# Side-chain changes in a minibinder against EthD

The target was the ethyl tert-butyl ether degradation protein EthD, from Actinomycetes.

Target sequence: MPTKITAIFENPKSPEAFEAGHHEQIALAKKIPGVQRIESAKVWPKEDGSATPAYRVLDMYFTDYDAASRAVTTEEASAFVAKVFELATGGVRLLFTDVEEV

Starting binder sequence: SEELRRARELVRQIKEVAEELLRMPGVSRGERRFARFIVPIADYMTGNMEEMSREGRGPSNEILEALLEELREIRAAAQ

Predicted starting complex, target first:
């Protein structure tokens, strides 16, 4: 069963600083052994500019649980997550999920 | 620097709590997986923290404190 790792970023202290580092964050994610597909989605802003429930969602897909488990033990994954924490000035949630066919 | 010393201490504590969670029967499978994920990240940060600090990179102490607090909350709930 396909597995995905999701990072849900809360609104950062500076969206400009977050976006300035985001390209490197993606470059690091691409180096993670076994990652098949990466999706980065920006949450739509509210019309009045008020805080949204989240800022950006990053999804990384793996063939299965074993592939994701091996990937998270690598130095490449550790470097990626260190960058995630660097950019996550408003907080971040990490989720490990099975991708079910519907 | 004082900031770097605090960061090293926080990462040390993060690893220590994460390793404790791996041994606790009261943590869920998901929480145990999260803790197992954290240990190599803490080692990476420990090994690279001086370089990251020199280059103005890496997690802030505020983020490290939040991570440590999250791990401590998991531990408290599992006891």
């Amino acid at each position: 069963m396909p597995t995905k790792i999701t990072a849900i970023f809360e609104n950062p202290k500076s969206p400009e600083a977050f976006e300035a580092g985001h390209h490197e964050q993606i470059a690091l994610a691409k180096k993670i052994p076994g990652v098949q597909r990466i999706e980065s989605a920006k949450v739509w802003p509210k019309e009045d500019g008020s805080a949204t429930p989240a800022y950006r969602v990053l999804d990384m897909y793996f063939t299965d649980y074993d592939a994701a488990s091996r990937a998270v033990t690598t130095e490449e994954a550790s470097a990626f997550v260190a960058k995630v924490f660097e950019l996550a000035t408003g907080g971040v949630r990490l989720l490990f999920t099975d991708v079910e066919e519907v | 620097s004082e900031e770097l010393r605090r960061a090293r201490e926080l990462v040390r504590q993060i690893k220590e709590v994460a390793e404790e969670l791996l041994r606790m029967p009261g943590v869920s499978r998901g929480e145990r997986r999260f803790a197992r994920f954290i240990v190599p990240i803490a080692d990476y940060m420990t090994g690279n923290m001086e370089e990251m600090s020199r280059e103005g990179r890496g997690p802030s102490n505020e983020i490290l404190e939040a991570l440590l607090e999250e791990l401590r909350e998991i531990r408290a709930a599992a006891q």

Every structure and binding outcome described here was computed, and none was measured in an experiment.

1. R33→M greatly strengthened predicted binding to the target. On the binder's second helix, R33 had rested against target Y65, whereas methionine also reached S69, V72 and F96. A flexible, uncharged side chain probably suited this largely nonpolar patch better than arginine did. Elsewhere, binder R29 met target Y65, binder R36 hydrogen-bonded to target S69, and binder I38 settled against target F85. This mutant became the working design.

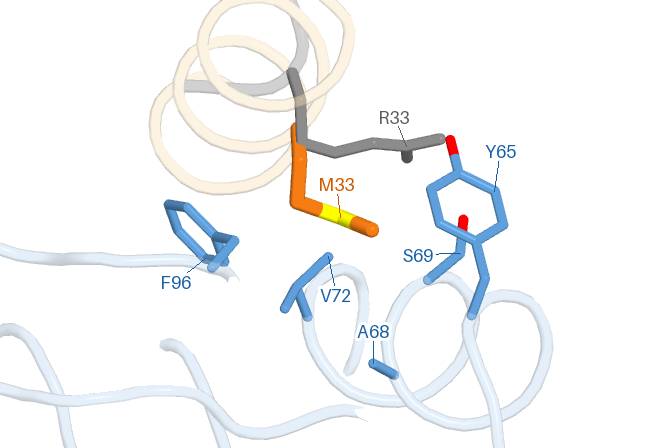
R33→M beside target Y65, A68, S69, V72 and F96, with the old side chain in gray, the new one in orange and target residues in blue. Dashes in these pictures mark polar contacts in a single prediction; only those that persist from model to model count as bonds in the text.

2. Upon F37→H, the complex was predicted to form about as readily as with the working design. F37, also on the second helix, had lain against target V72, V81, L94 and F96, while the smaller, more polar histidine kept only V72 and V81. The contacts did not explain why that loss cost so little. The working design kept F37.

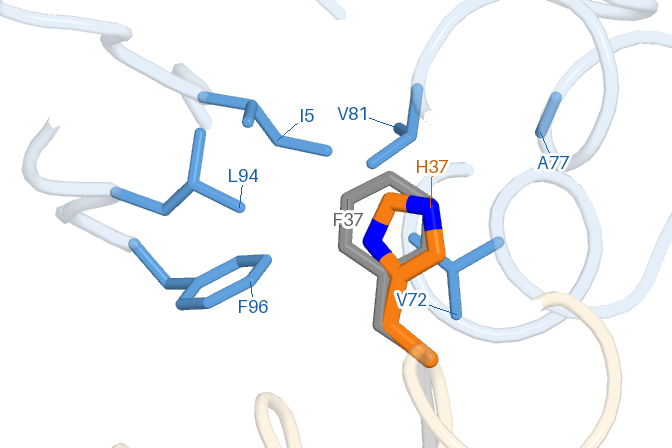
F37→H among target I5, V72, A77, V81, L94 and F96.

3. R29→W hurt binding in the prediction. Early in the binder's second helix, R29 had both leaned on target Y65 and formed a salt bridge with target D98. Tryptophan preserved the Y65 contact but had no positive charge to offer the aspartate, which was the likely cost. The mutation was dropped.

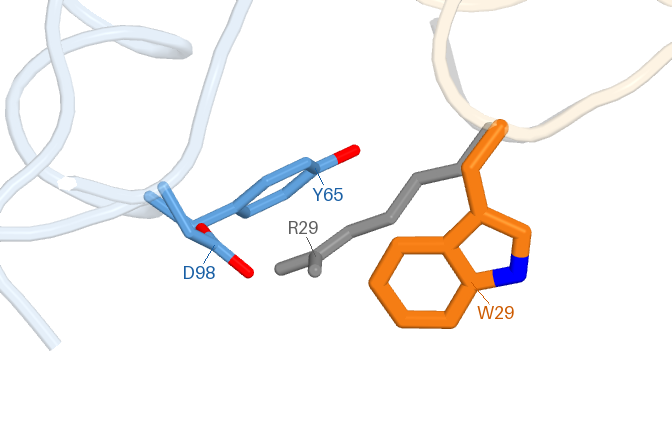
R29→W with target Y65 and D98.

4. When R29→V was introduced into the working design, predicted binding declined. Valine made no lasting contact with the target, so both the Y65 packing and the D98 salt bridge disappeared. Its short, branched side chain apparently could not span a gap that arginine crossed, and R29 stayed.

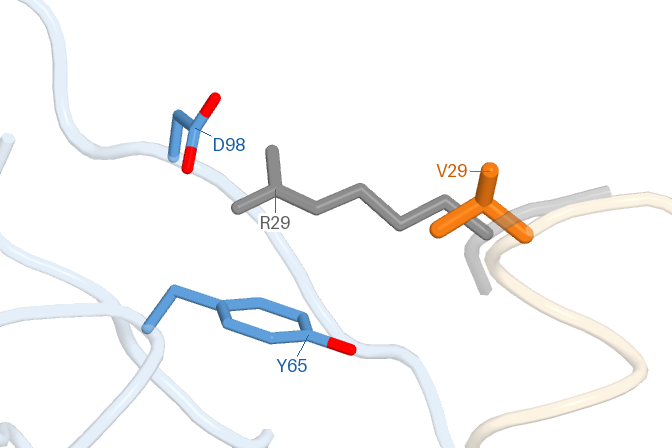
R29→V near target Y65 and D98.

5. Under R29→E, modelled binding was worse. Glutamate still lay against target Y65 and even hydrogen-bonded to it, but the bridge to target D98 was gone, as was the hydrogen bond from binder R36 to target S69. The new bond apparently could not make up for these losses, and a negative charge near an aspartate may have added repulsion. Arginine was retained.

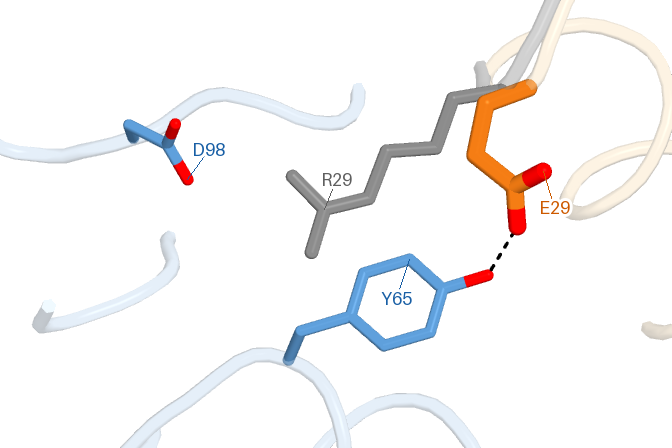
R29→E alongside target Y65 and D98.

6. Y44→F weakened predicted binding. Farther along the binder's second helix, Y44 had covered E75, S78, A79 and A82 on a helical stretch of the target. Phenylalanine, which lacks only the hydroxyl, held on to all but E75, and binder R57 gained a contact with target E86. The result suggested that tyrosine's polar tip contributed to the fit, and Y44 remained.

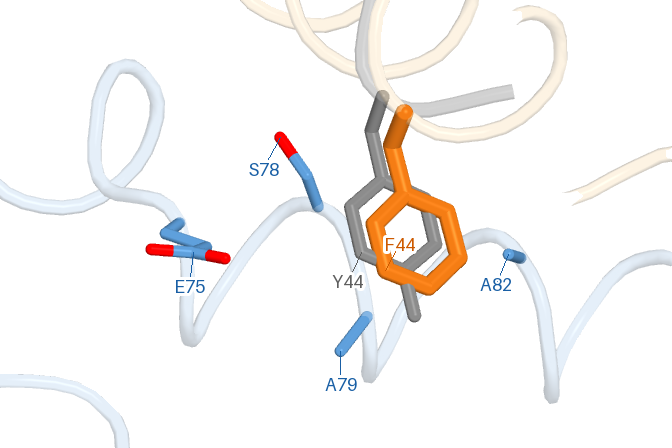
Y44→F with target E75, S78, A79 and A82.

7. R29→F weakened computed binding to the target. Like tryptophan, phenylalanine sat against target Y65 without pairing with D98. Aromatic, small nonpolar and acidic replacements had now all fallen short of arginine, and the missing salt bridge was the simplest explanation common to them. The working design was unchanged.

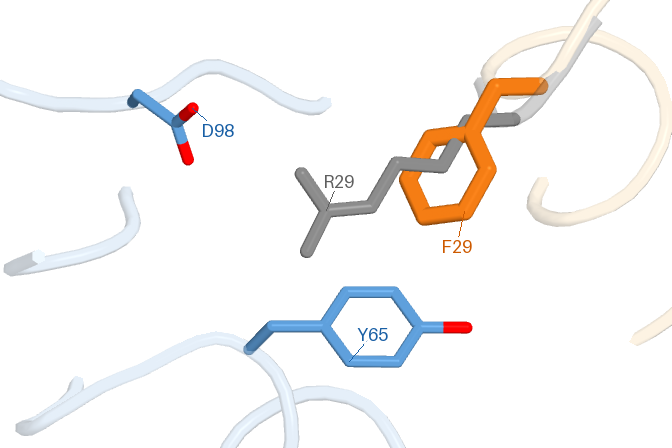
R29→F beside target Y65 and D98.

8. Upon Y44→L, the complex was predicted to form far less readily. Leucine touched only target S78, giving up E75, A79 and A82, and the backbone hydrogen bond from binder P40 to target S78 vanished too. Binder M33 picked up target A68, but the mutant was rejected. Being nonpolar was evidently not enough at position 44, where the surface seemed to call for the reach and flat face of a ring.

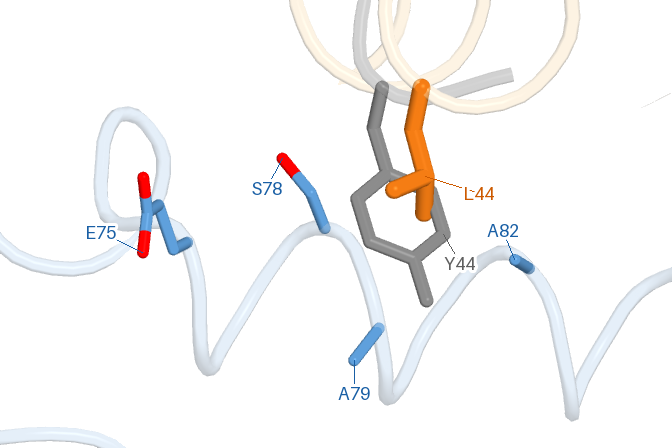
Y44→L near target E75, S78, A79 and A82.

9. G58→D hurt predicted binding badly. In the loop before the binder's third helix, the G58 backbone had hydrogen-bonded to target E86, whereas aspartate found no stable partner. Binder I38, Y44 and E62 also lost their links to target F85, E75 and K13, respectively, although binder M33, M45 and R57 gained contacts with target A68, F85 and E86. Glycine permits backbone shapes that other residues resist, so aspartate may have distorted the loop, been repelled by E86, or both. G58 was kept.

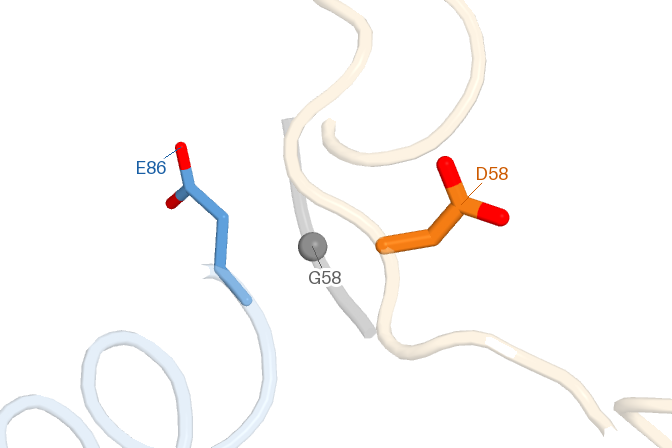
G58→D with target E86.

10. When M33→V was introduced into the working design, computed binding declined sharply. Valine retained target Y65 and F96 but no longer reached S69 or V72. Arginine had missed those same residues, which suggested that methionine succeeded by combining length with nonpolar character. M33 stayed in place.

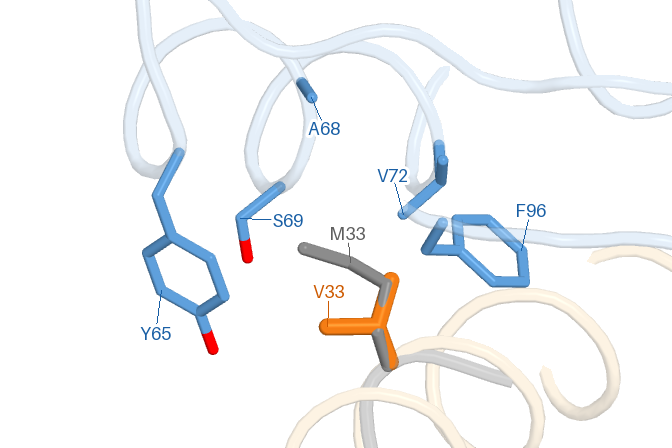
M33→V among target Y65, A68, S69, V72 and F96.

11. Under G30→F, predicted binding was worse. G30, on the binder's second helix, had only grazed target F96, and the new ring packed against it. However, binder I38 lost its contact with target F85. The added bulk may have nudged the helix out of position, illustrating how a local gain can carry a distant cost. The mutation was not carried forward.

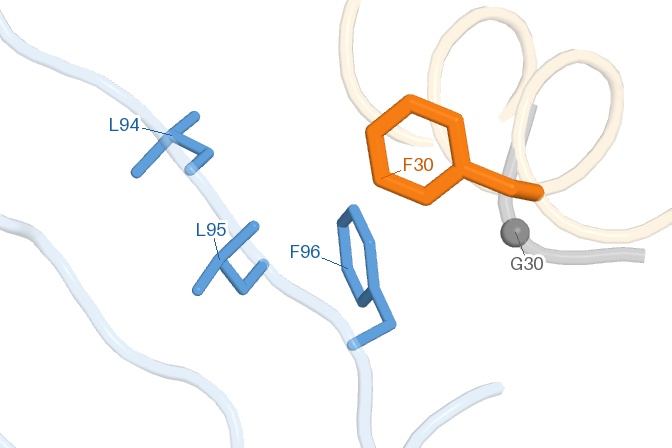
G30→F beside target L94, L95 and F96.

12. Y44→A greatly weakened modelled binding. Alanine held none of tyrosine's contacts with target E75, S78, A79 and A82, and binder P40 again lost its backbone hydrogen bond to S78. New contacts from binder M33 to target A68 and from binder F37 to target I5 did not compensate. Together with the leucine mutant, this suggested that the ring both covered the target helix and steadied the neighboring bond. Tyrosine was retained.

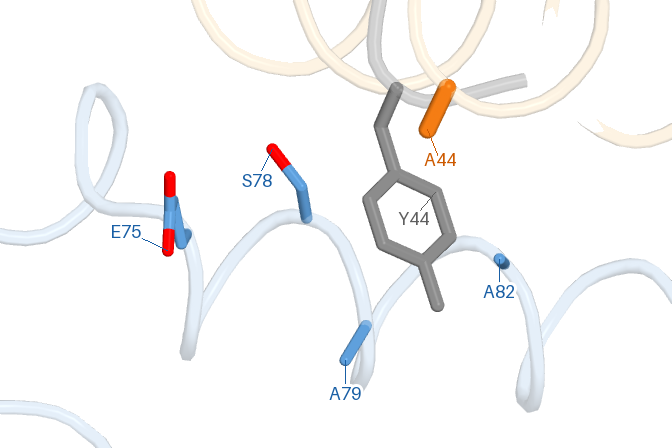
Y44→A alongside target E75, S78, A79 and A82.

13. P59→F severely weakened predicted binding to the target. The binder's loop proline had rested on target F85, and phenylalanine reached both F85 and A82. Binder M33 also gained target A68, and binder R57 formed a salt bridge with target E86. Against that, binder G58 lost its backbone hydrogen bond to E86, and binder Y44 left target E75. Proline's hold on the loop's shape probably mattered more than extra packing, and P59 stayed.

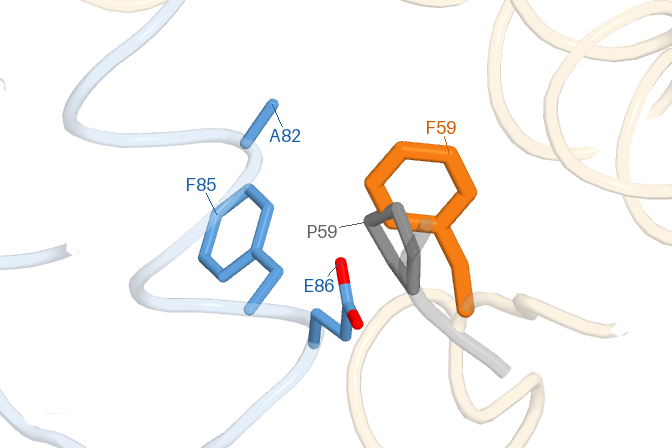
P59→F with target A82, F85 and E86.

14. Upon P59→E, the complex was expected to form far less readily. Glutamate gave up proline's contact with target F85 and made no persistent one of its own. Binder I38 also came away from F85, and the bond from binder G58 to target E86 broke again. A less constrained loop was a plausible cause, perhaps aggravated by placing an acid near E86. The mutant was discarded.

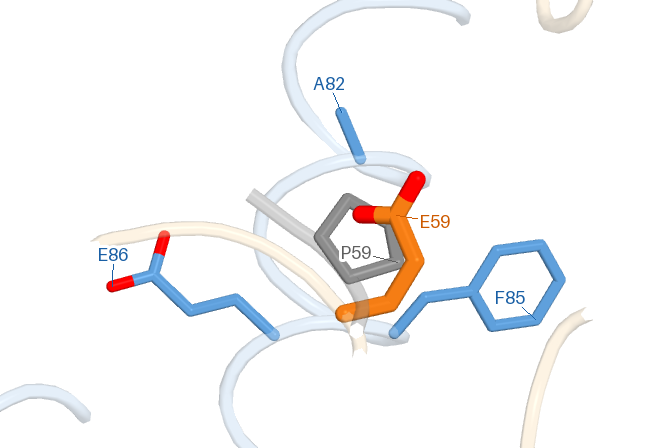
P59→E near target A82, F85 and E86.

15. P59→N did great harm to computed binding. Asparagine merely brushed target F85, binder I38 lost that residue, and binder G58 no longer bonded to target E86. Binder M33 reached target A68 and binder R57 paired with E86, without rescuing the mutant. Aromatic, acidic and neutral polar replacements had all broken the same backbone bond, supporting the inference that proline positioned its neighbor G58. The working design kept P59.

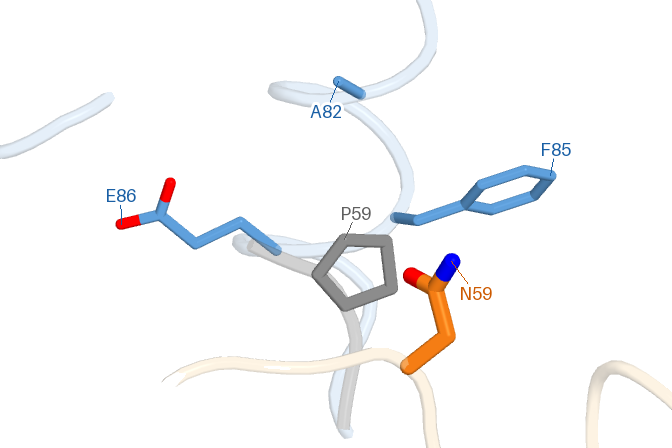
P59→N beside target A82, F85 and E86.

16. When L67→P was introduced into the working design, predicted binding fell steeply. L67, on the binder's third helix, had packed against target F85, which proline scarcely reached. Binder F34 and I38 also lost target L94 and F85, respectively, while binder M33 gained target A68. Proline lacks the backbone hydrogen that a helix needs for its internal bonds, so it probably disturbed the fold as well as the local packing. Leucine remained.

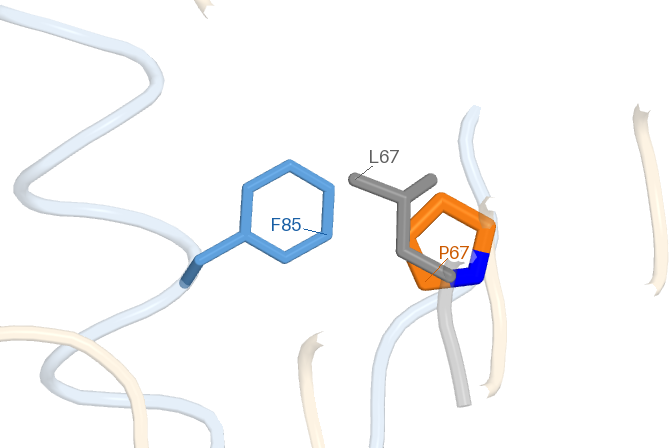
L67→P with target F85.

17. Under F37→M, predicted binding was far better. Methionine kept target V72, V81 and L94 but gave up F96, and binder Y44 lost its contact with target E75. The contacts alone did not explain the gain. One possibility was that a flexible nonpolar chain fitted this hydrophobic patch more comfortably than the rigid ring of either phenylalanine or histidine. This mutant, carrying M33 and M37, became the working design.

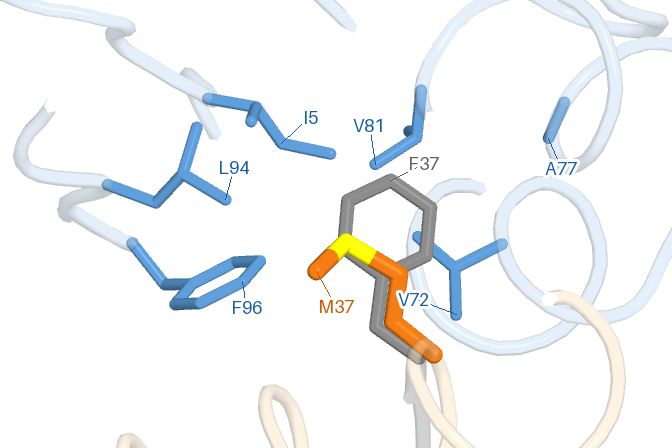
F37→M among target I5, V72, A77, V81, L94 and F96.

18. I41→F improved predicted binding. On the binder's second helix, I41 had touched target S78 and V81. Phenylalanine kept V81, extended to A82 and F85, and made a backbone hydrogen bond to S78, while binder Y44 regained target E75. The larger side chain probably covered the nonpolar face of the target helix more fully. The mutation was kept.

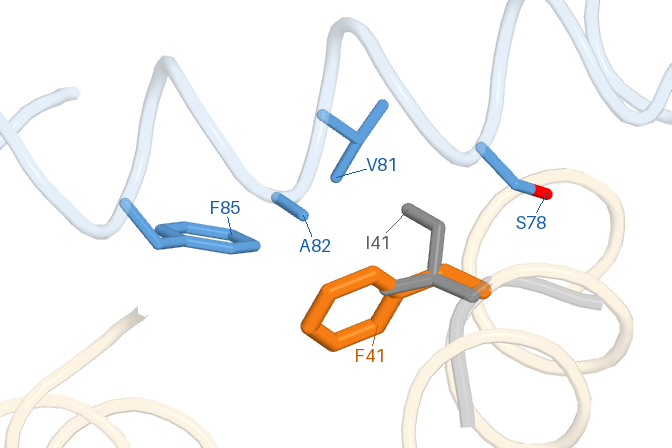
I41→F with target S78, V81, A82 and F85.

The best design overall combined R33→M, F37→M and I41→F. It was predicted to bind far better than the starting binder, and its interface was modelled with confidence.

Final binder sequence: SEELRRARELVRQIKEVAEELLRMPGVSRGERMFARMIVPFADYMTGNMEEMSREGRGPSNEILEALLEELREIRAAAQ

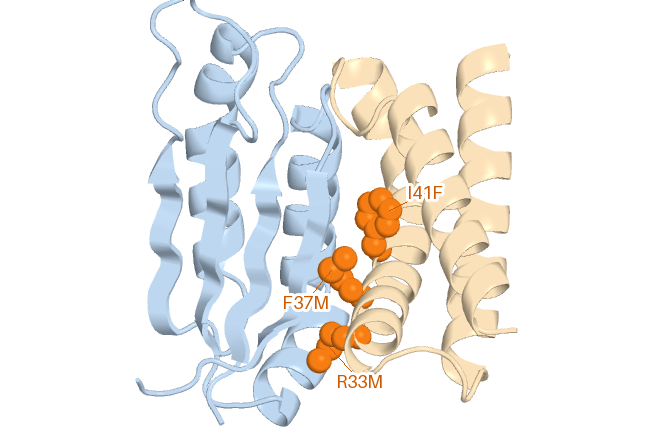
The whole final complex, with the target in pale blue, the binder in pale orange and the side chains changed by R33→M, F37→M and I41→F as orange spheres.

Against this target, the predictions favored a second helix that laid well-fitted, mostly nonpolar side chains along the surface. Binder position 33 did best with a long, uncharged methionine, which ended up against target Y65, A68, S69 and F96. Position 37 preferred methionine against target V72, V81 and L94, and position 41 preferred phenylalanine against target V81, A82 and F85. Position 44 called for an aromatic ring over target S78, A79 and A82, with tyrosine ahead of phenylalanine.

Around that core, the predictions favored arginine at binder position 29, although its salt bridge to target D98 was not among the final model's contacts. They also favored glycine at 58 and proline at 59, which together appeared to present the loop backbone to target E86, and leucine over proline at 67. Target F85 was a hub, surrounded by binder I38, F41, P59, I63 and L67. Binder R36 and E62 added polar links to target S69 and K13, though neither was tested by mutation.

The changes to avoid, according to the predictions, were removing the positive charge at binder position 29, shortening the side chain at 33 or 44, adding a bulky ring at 30, replacing the loop's glycine or proline, and putting proline into the third helix at 67. Extra contacts were an unreliable guide on their own, since several mutants gained them while losing others and were predicted to bind worse.